# A nanobody for the methanesulfonate monooxygenase ferredoxin subunit

Our target was the ferredoxin subunit of methanesulfonate monooxygenase, from Pseudomonadota.

Here is its sequence: MNADDPTWSKLCSLAELKEDALHPMEIDGIPVLVVNGRDKRLVIPRSCPHMANSLAEGAFDGHVLTCTKHLWQWSIDEGGEPVGMAEAPLLCYETLESNGELFCRAATELKYEHEDDDA

And here is the starting nanobody, numbered sequentially along the chain: QVQLVESGGGLVQPGGRLRLSCAASGFTGPNILIQWYRQSPGTERELVAAILLALGLTDYGDSVKGRFTISRDNAKTTVYLEMNSLKPEDTATYYCSAQDGVKSYWGRGTQVTVSS

Computed backbone of the complex, before any changes:
């Protein structure tokens, strides 16, 4: 795996990430959310898959992310798979971890179907 | 072992009210989501209301918003569904469901019938 590939952008140092926490960040002007779970971390769009709401304000226990508007839930350990009422998985950006750094590849912003009106 | 027991269903006239209870025990995770679903014969199961047990955050299906209220007791062992301004279209079997991480649990259901 080659972090020198120019399509990778450095997102942050892994040491900056708090355990079991959500970290809003940007990749080349694209808003993203780093979900730093107990056993797995994902980089996702900030938008909820269901409706216009920010997952940056979500409830997170280190394993399950809950959107506070309609209480859709995703298992972070399972890569953003829906649980409970949720009917769509989280979209995830491609990531690479190298030398204590987190890199992300985001050629275009990942968007959910409902976001046509928001874009 | 998670156990969910619904009660409080019955026959009521249009415009009436009922309170459903879901006695819930055996959870191990901190992020328990309790949900009420309903289903009439020949239809798909419909979300009625949900509560994130630890934080008390709630949500409602569009057809019941403003008429139904989900709540929990202080010990977080019982979840209630207060149903007001009941209509014939609210007639269904009401199921309590729990999401404990990736594991889903369902009660046996309680019947609510709204008829004159």
């Amino acid at each position: 795996m080659n972090a020198d590939d120019p399509t990778w952008s450095k997102l942050c140092s892994l040491a900056e990430l708090k355990e079991d926490a959500l970290h809003p960040m940007e990749i080349d002007g694209i808003p993203v959310l780093v979900v730093n779970g107990r056993d797995k971390r994902l980089v996702i769009p900030r938008s909820c898959p269901h409706m216009a709401n920010s997952l940056a304000e979500g409830a997170f226990d280190g394993h399950v992310l809950t959107c506070t508007k309609h209480l859709w839930q995703w298992s972070i350990d399972e890569g953003g798979e829906p649980v409970g009422m949720a009917e769509a998985p989280l979209l995830c950006y491609e990531t690479l971890e190298s030398n204590g750094e987190l890199f992300c590849r985001a050629a275009t912003e990942l968007k959910y179907e409902h976001e046509d009106d928001d874009a | 072992q998670v156990q969910l027991v619904e009660s409080g269903g019955g026959l009521v006239q249009p415009g009436g009210r009922l309170r459903l209870s879901c006695a819930a025990s055996g959870f191990t995770g901190p992020n328990i989501l309790i949900q009420w679903y309903r289903q009439s014969p020949g239809t798909e199961r419909e979300l009625v209301a949900a509560i994130l047990l630890a934080l008390g955050l709630t949500d409602y299906g569009d057809s019941v918003k403003g008429r139904f209220t989900i709540s929990r007791d202080n010990a977080k062992t019982t979840v209630y569904l207060e149903m007001n301004s009941l209509k014939p279209e609210d007639t269904a079997t009401y199921y309590c469901s729990a999401q404990d991480g990736v594991k889903s649990y369902w009660g046996r259901g309680t019947q609510v019938t709204v008829s004159s």

Every structure, and every verdict on whether binding rose, fell or held, was computed rather than measured.

## 1. Positions 35 and 52

Let's begin with tyrosine in place of the binder's Gln35 and isoleucine in place of its Leu52. This variant was predicted to be less able to bind than its parent, the starting design, which we kept.

Tyr35 still met the target's Met85, and Ile52 reached target Leu71 as well as Thr66. But binder Ala50 lost contact with Met85, perhaps because the bulky tyrosine disturbed the fit there.

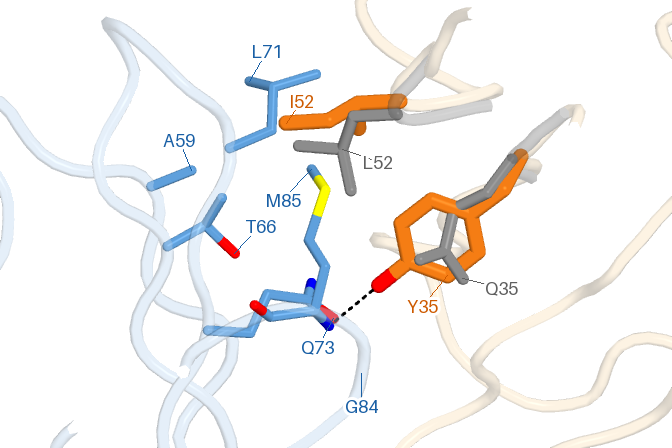
Isoleucine in place of Leu52 and tyrosine in place of Gln35, with old side chains gray, new ones orange, and target residues including Thr66, Leu71 and Met85 blue. The close-ups each come from a single predicted structure, whose polar contacts are dashed; a bond that most other predictions lack is treated as absent in the text.

## 2. Positions 58 and 59

The sequence containing histidine in place of Thr58 and glycine in place of Asp59 was predicted to bind more loosely, so the parent stayed.

Position 58 remained peripheral. Binder Asp59, however, had rested against the target's His70 and Leu71, whereas glycine only grazed target Lys69 and Leu71. Removing that side chain plausibly cost useful packing, and binder Ala50 again lost target Met85.

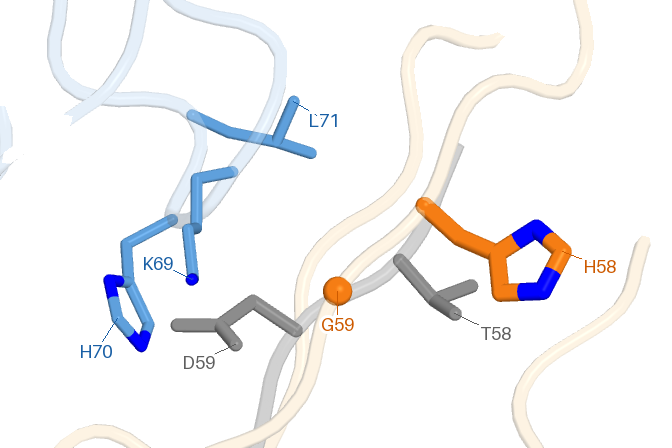
Glycine in place of Asp59 and histidine in place of Thr58, with target Lys69, His70 and Leu71.

## 3. Position 33

With valine in place of Leu33, predicted binding improved, and this became the parent.

In CDR1, the first binding loop, leucine had touched the target's Leu71, Gln73 and Met85. Valine gave up Met85, while binder Asn31 gained a backbone hydrogen bond to Gln73. The shorter hydrophobic side chain may have let the loop settle against that target strand.

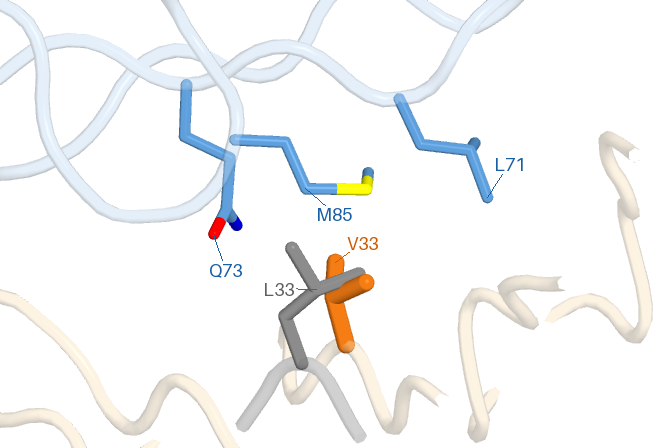
Valine in place of Leu33, with target Leu71, Gln73 and Met85.

## 4. Positions 30 and 99

For phenylalanine in place of Pro30 and threonine in place of Gln99, the computed verdict on binding was a large loss. We kept the parent.

Phe30 only brushed the target's Asp61, where proline had rested. Over in CDR3, Gln99 had lain against target Val83 and Gly84, hydrogen bonding to the Gly84 backbone. Threonine, probably too short, lost that bond and Val83, as binder Val102 also lost Val83. New contacts from binder Asn31 to target Asp61 and Val64 did not compensate.

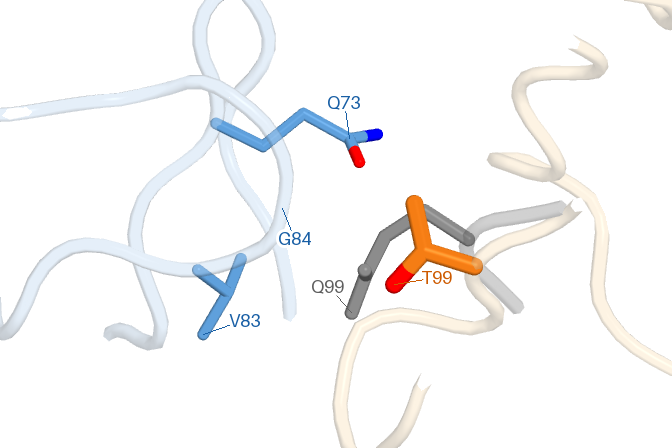
Threonine in place of Gln99, with target Gln73, Val83 and Gly84.

## 5. Positions 33 and 99

Set against the parent, serine in place of Val33 with tyrosine in place of Gln99 came out far worse in predicted binding and was dropped.

The parent's Val33 had contacted target Leu71 and Gln73, and its Gln99 target Val83 and Gly84. The variant could not be placed reliably on the target, so we have no new contacts to explain the result.

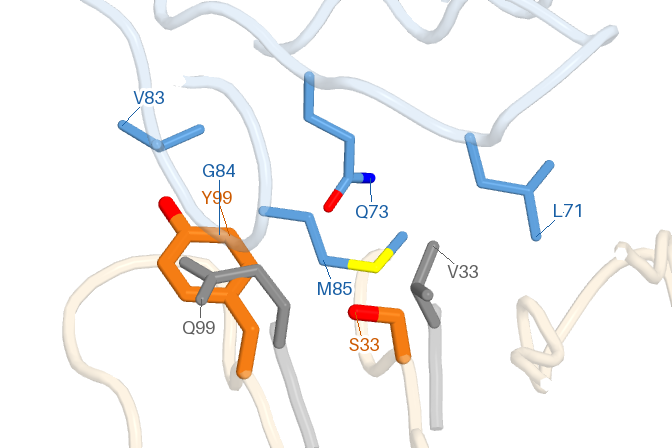
Tyrosine in place of Gln99 and serine in place of Val33, with target Leu71, Gln73, Val83 and Gly84.

## 6. Positions 30 and 33

Next, the binder received aspartate in place of Pro30 and alanine in place of Val33. What followed was impaired predicted binding, and the parent stood.

Asp30 hardly met the target's Asp61, as you might expect of like charges. Alanine seemed too small, losing target Leu71 and only skimming Gln73. CDR3 also lost its hydrogen bond to target Gly84 and Val102's contact with target Val83, although binder Asn31 and Leu52 gained contacts.

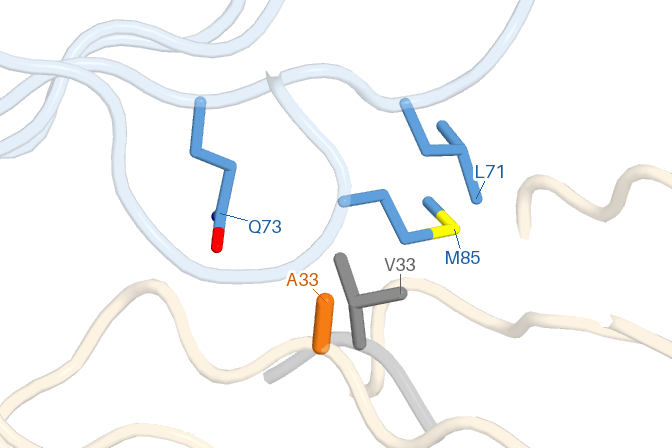
Alanine in place of Val33, with target Leu71, Gln73 and Met85.

## 7. Positions 51 and 52

Valine in place of Ile51 and arginine in place of Leu52 were predicted to leave the binder far less able to bind. Neither was kept.

In the parent's CDR2, Leu52 lay against the target's Leu71, which Ile51 just grazed. A long, charged arginine may suit that hydrophobic spot poorly, but no dependable arrangement of the complex emerged to tell us.

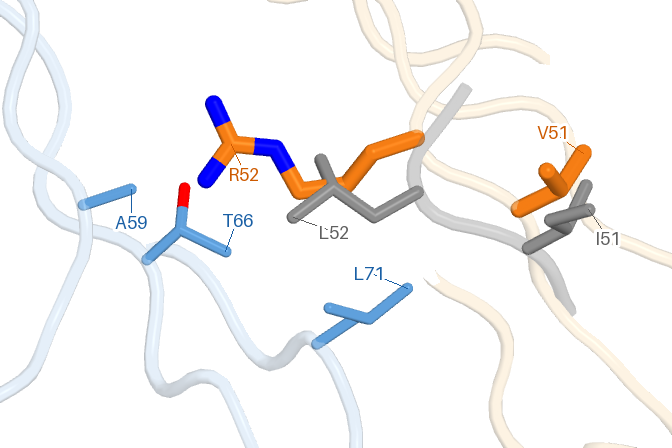
Arginine in place of Leu52 and valine in place of Ile51, with target Ala59, Thr66 and Leu71.

## 8. Positions 29 and 30

The sequence containing alanine in place of Gly29 and lysine in place of Pro30 bound more tightly in the prediction. Both joined Val33 in the new parent.

Ala29 now lightly touched the target's Asp61, and Lys30 took over proline's contact with it. A positive charge beside that acid is an appealing explanation, though we cannot separate the substitutions. Notice that the gain came even as binder Gln99 lost its hydrogen bond to target Gly84 and binder Val102 eased off target Val83.

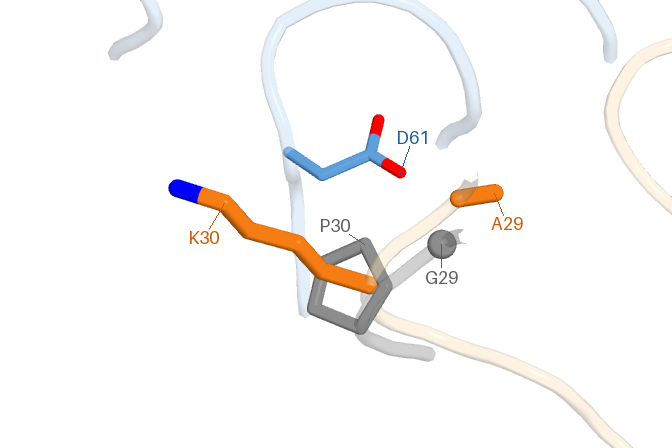
Lysine in place of Pro30 and alanine in place of Gly29, with target Asp61.

## 9. Positions 51 and 52

With methionine in place of Ile51 and tyrosine in place of Leu52, predicted binding weakened sharply, and we kept the parent.

Position 51 stayed marginal. Tyr52 retained target Leu71 and added target Ala59, while binder Asn31 gained contact with target Asp61. So the contacts don't explain this loss, although the ring may have been too bulky.

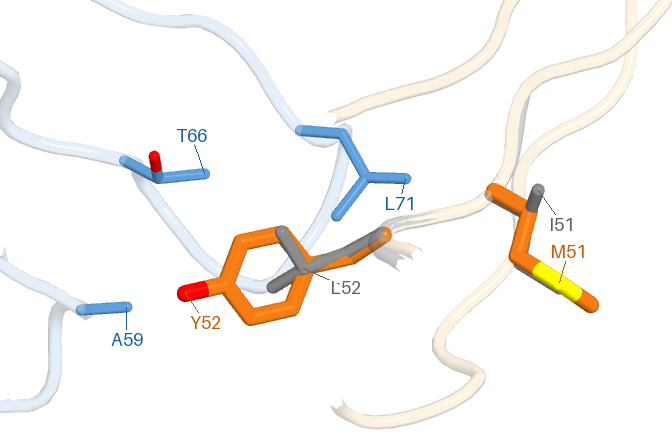
Tyrosine in place of Leu52 and methionine in place of Ile51, with target Ala59, Thr66 and Leu71.

## 10. Positions 101 and 102

The binding prediction for methionine in place of Gly101 and histidine in place of Val102 was a loss, leaving the parent in place.

Glycine had brushed the target's Val64 and Val83, but methionine found no steady partner. His102 traded valine's faint contacts with target Ser75, Glu78 and Val83 for a firmer one with Glu78. Perhaps CDR3 needed glycine's flexibility more than it needed extra bulk.

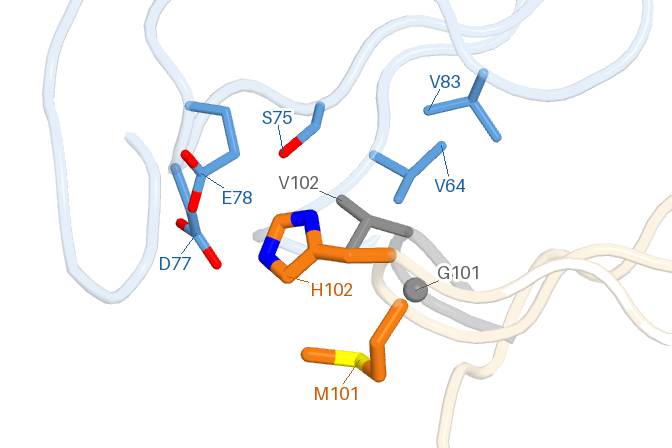
Histidine in place of Val102 and methionine in place of Gly101, with target Val64, Ser75, Glu78 and Val83.

## 11. Position 55

Compared with the parent, methionine in place of Leu55 gave about equivalent predicted binding and was not adopted.

Both side chains merely skimmed the target's Ala59. Exchanging similar hydrophobic residues at the rim presumably left little to gain or lose.

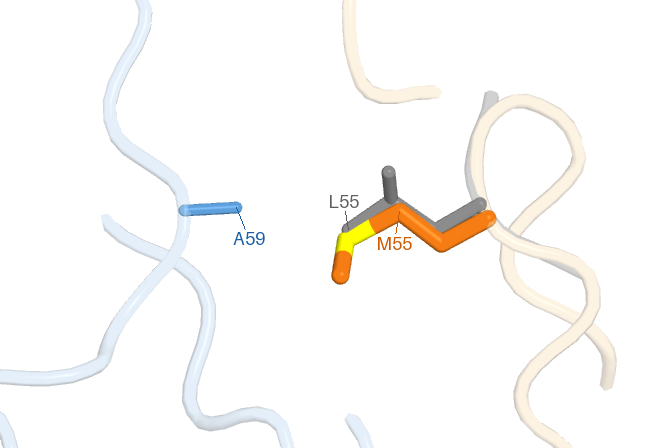
Methionine in place of Leu55, with target Ala59.

## 12. Positions 58 and 102

The binder then took serine in place of Thr58 and threonine in place of Val102. The result was essentially no net effect on modelled binding, so the parent remained.

Ser58 lost a faint contact with target Lys69 but still grazed Leu71. Thr102, shaped much like valine, kept the same light touch on target Ser75, Glu78 and Val83. Apparently these edges tolerated conservative changes.

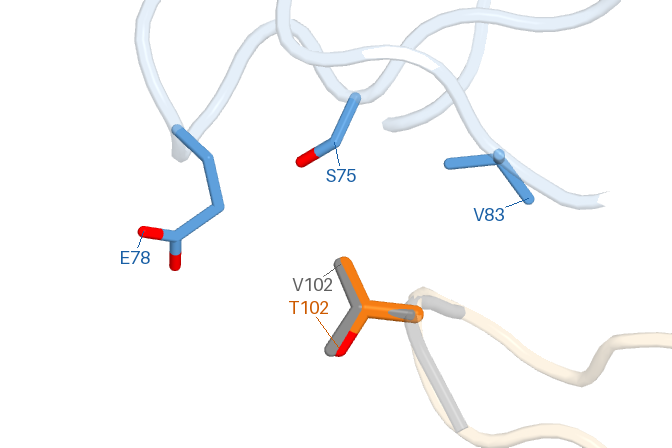
Threonine in place of Val102, with target Ser75, Glu78 and Val83.

## 13. Positions 35 and 59

The variant with glutamate in place of Gln35 and asparagine in place of Asp59 was computed to be less able to bind, and was set aside.

Glu35 still met the target's Met85. Asn59 kept target His70, added a hydrogen bond to its backbone and reached target Leu71. Those contacts don't account for a loss, but charge might: the variant put an acid beside methionine and removed one near target Lys69 and His70.

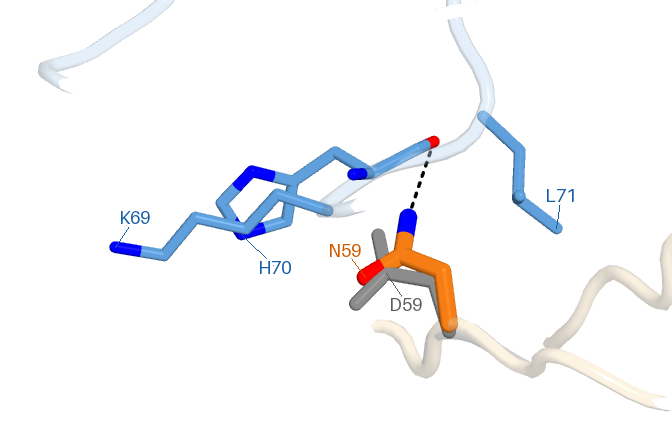
Asparagine in place of Asp59, with target Lys69, His70 and Leu71.

## 14. Positions 30 and 31

The sequence containing proline in place of Lys30 and glutamine in place of Asn31 was expected to bind more loosely, so the parent held.

Proline still contacted the target's Asp61. Gln31 joined it there and preserved the backbone hydrogen bond to target Gln73. With those contacts intact, the missing positive charge is a reasonable suspect, though glutamine could share the blame.

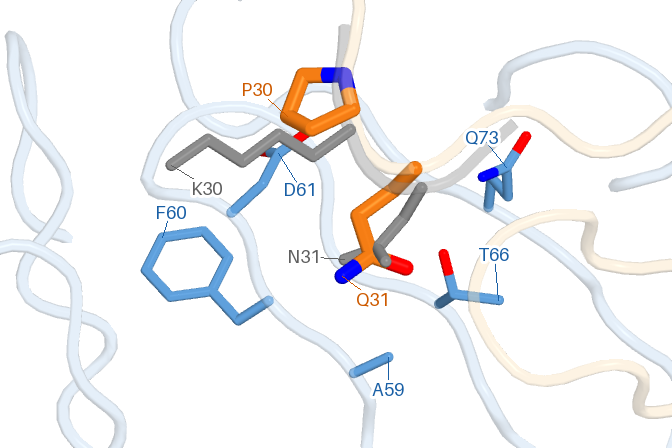
Glutamine in place of Asn31 and proline in place of Lys30, with target Asp61 and Gln73.

## 15. Position 58

With alanine in place of Thr58, predicted binding held about steady, and we stayed with the parent.

Like serine earlier, alanine lost the glancing contact with target Lys69 and kept the one with Leu71. That suggests threonine's hydroxyl contributed little.

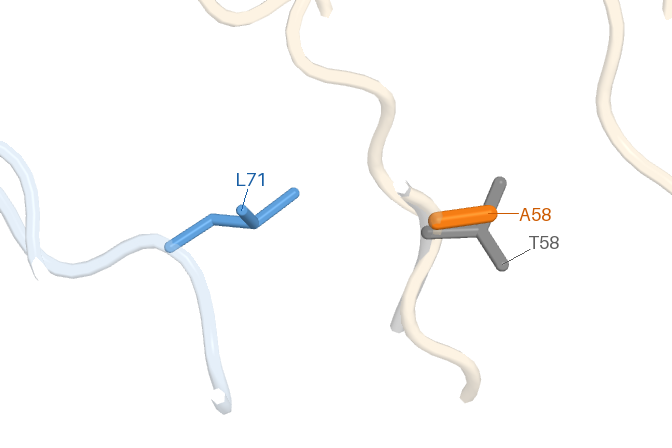
Alanine in place of Thr58, with target Leu71.

## 16. Positions 52 and 59

For alanine in place of Leu52 and tyrosine in place of Asp59, the computed call was a loss of binding strength. Neither was carried forward.

Ala52 still met the target's Leu71, which binder Leu57 now reached too. Tyr59 kept target His70 and added Met85. Again the contacts give no clear answer, though leucine's larger hydrophobic surface or aspartate's charge may have been missed.

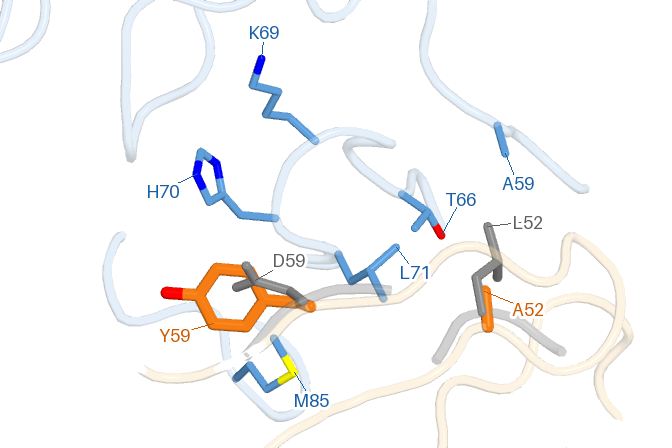
Tyrosine in place of Asp59 and alanine in place of Leu52, with target His70, Leu71 and Met85.

## 17. Positions 31 and 32

Against the parent, tyrosine in place of Asn31 with valine in place of Ile32 came out better in predicted binding, and both were kept.

Tyr31 preserved the backbone hydrogen bond to target Gln73 and spread across the target's Ala59, Phe60 and Asp61. Binder Gln99 also regained its hydrogen bond to target Gly84. A broad ring covering that first stretch plausibly helped. Position 32 had no steady target contact before or after, but valine could have acted by reshaping CDR1.

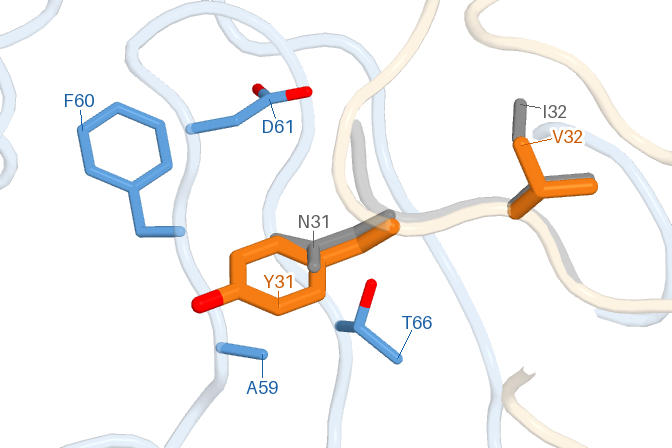
Tyrosine in place of Asn31 and valine in place of Ile32, with target Ala59, Phe60 and Asp61.

## What the predictions favored

That variant was the best overall, predicted to bind far better than the start. Its substitutions all lay in CDR1: Ala29, Lys30, Tyr31, Val32 and Val33.

Here is its sequence: QVQLVESGGGLVQPGGRLRLSCAASGFTAKYVVIQWYRQSPGTERELVAAILLALGLTDYGDSVKGRFTISRDNAKTTVYLEMNSLKPEDTATYYCSAQDGVKSYWGRGTQVTVSS

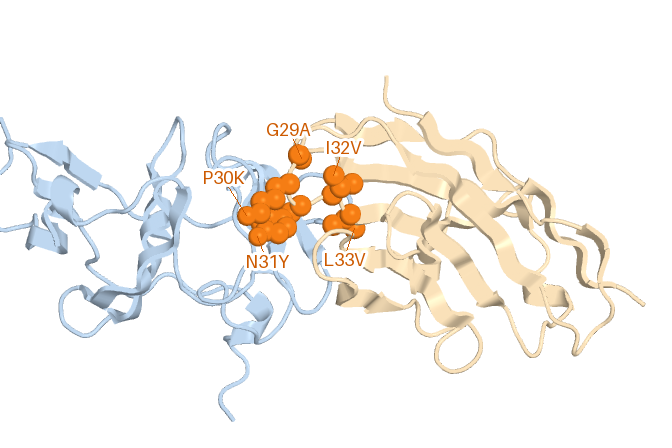
The whole final complex, target pale blue and binder pale orange, with side chains that differ from the start as orange spheres.

So what did this target want? In CDR1, the predictions favored a positive side chain at 30 beside target Asp61, an aromatic ring at 31 over target Ala59 to Asp61, and a compact valine at 33 against target Leu71 and Gln73. Of these, only the valine was tested alone.

Elsewhere, they favored what was already there: hydrophobic Leu52 against target Leu71, acidic Asp59 beside target His70, and long, polar Gln99 reaching target Val83 and the Gly84 backbone. The binder's Gln35, Leu47 and Ala50 gathered around target Met85, while its Leu57 met target Thr68 and its Val102 target Val83. Mild changes at binder positions 55, 58 and 102 made little difference.

The warnings all came from paired substitutions, so individual blame is uncertain. Still, the predictions favored binders that avoided an acid at 30 or 35, anything smaller than valine at 33, extra bulk at 101 and 102, and the replacements tried for Leu52, Asp59 and Gln99.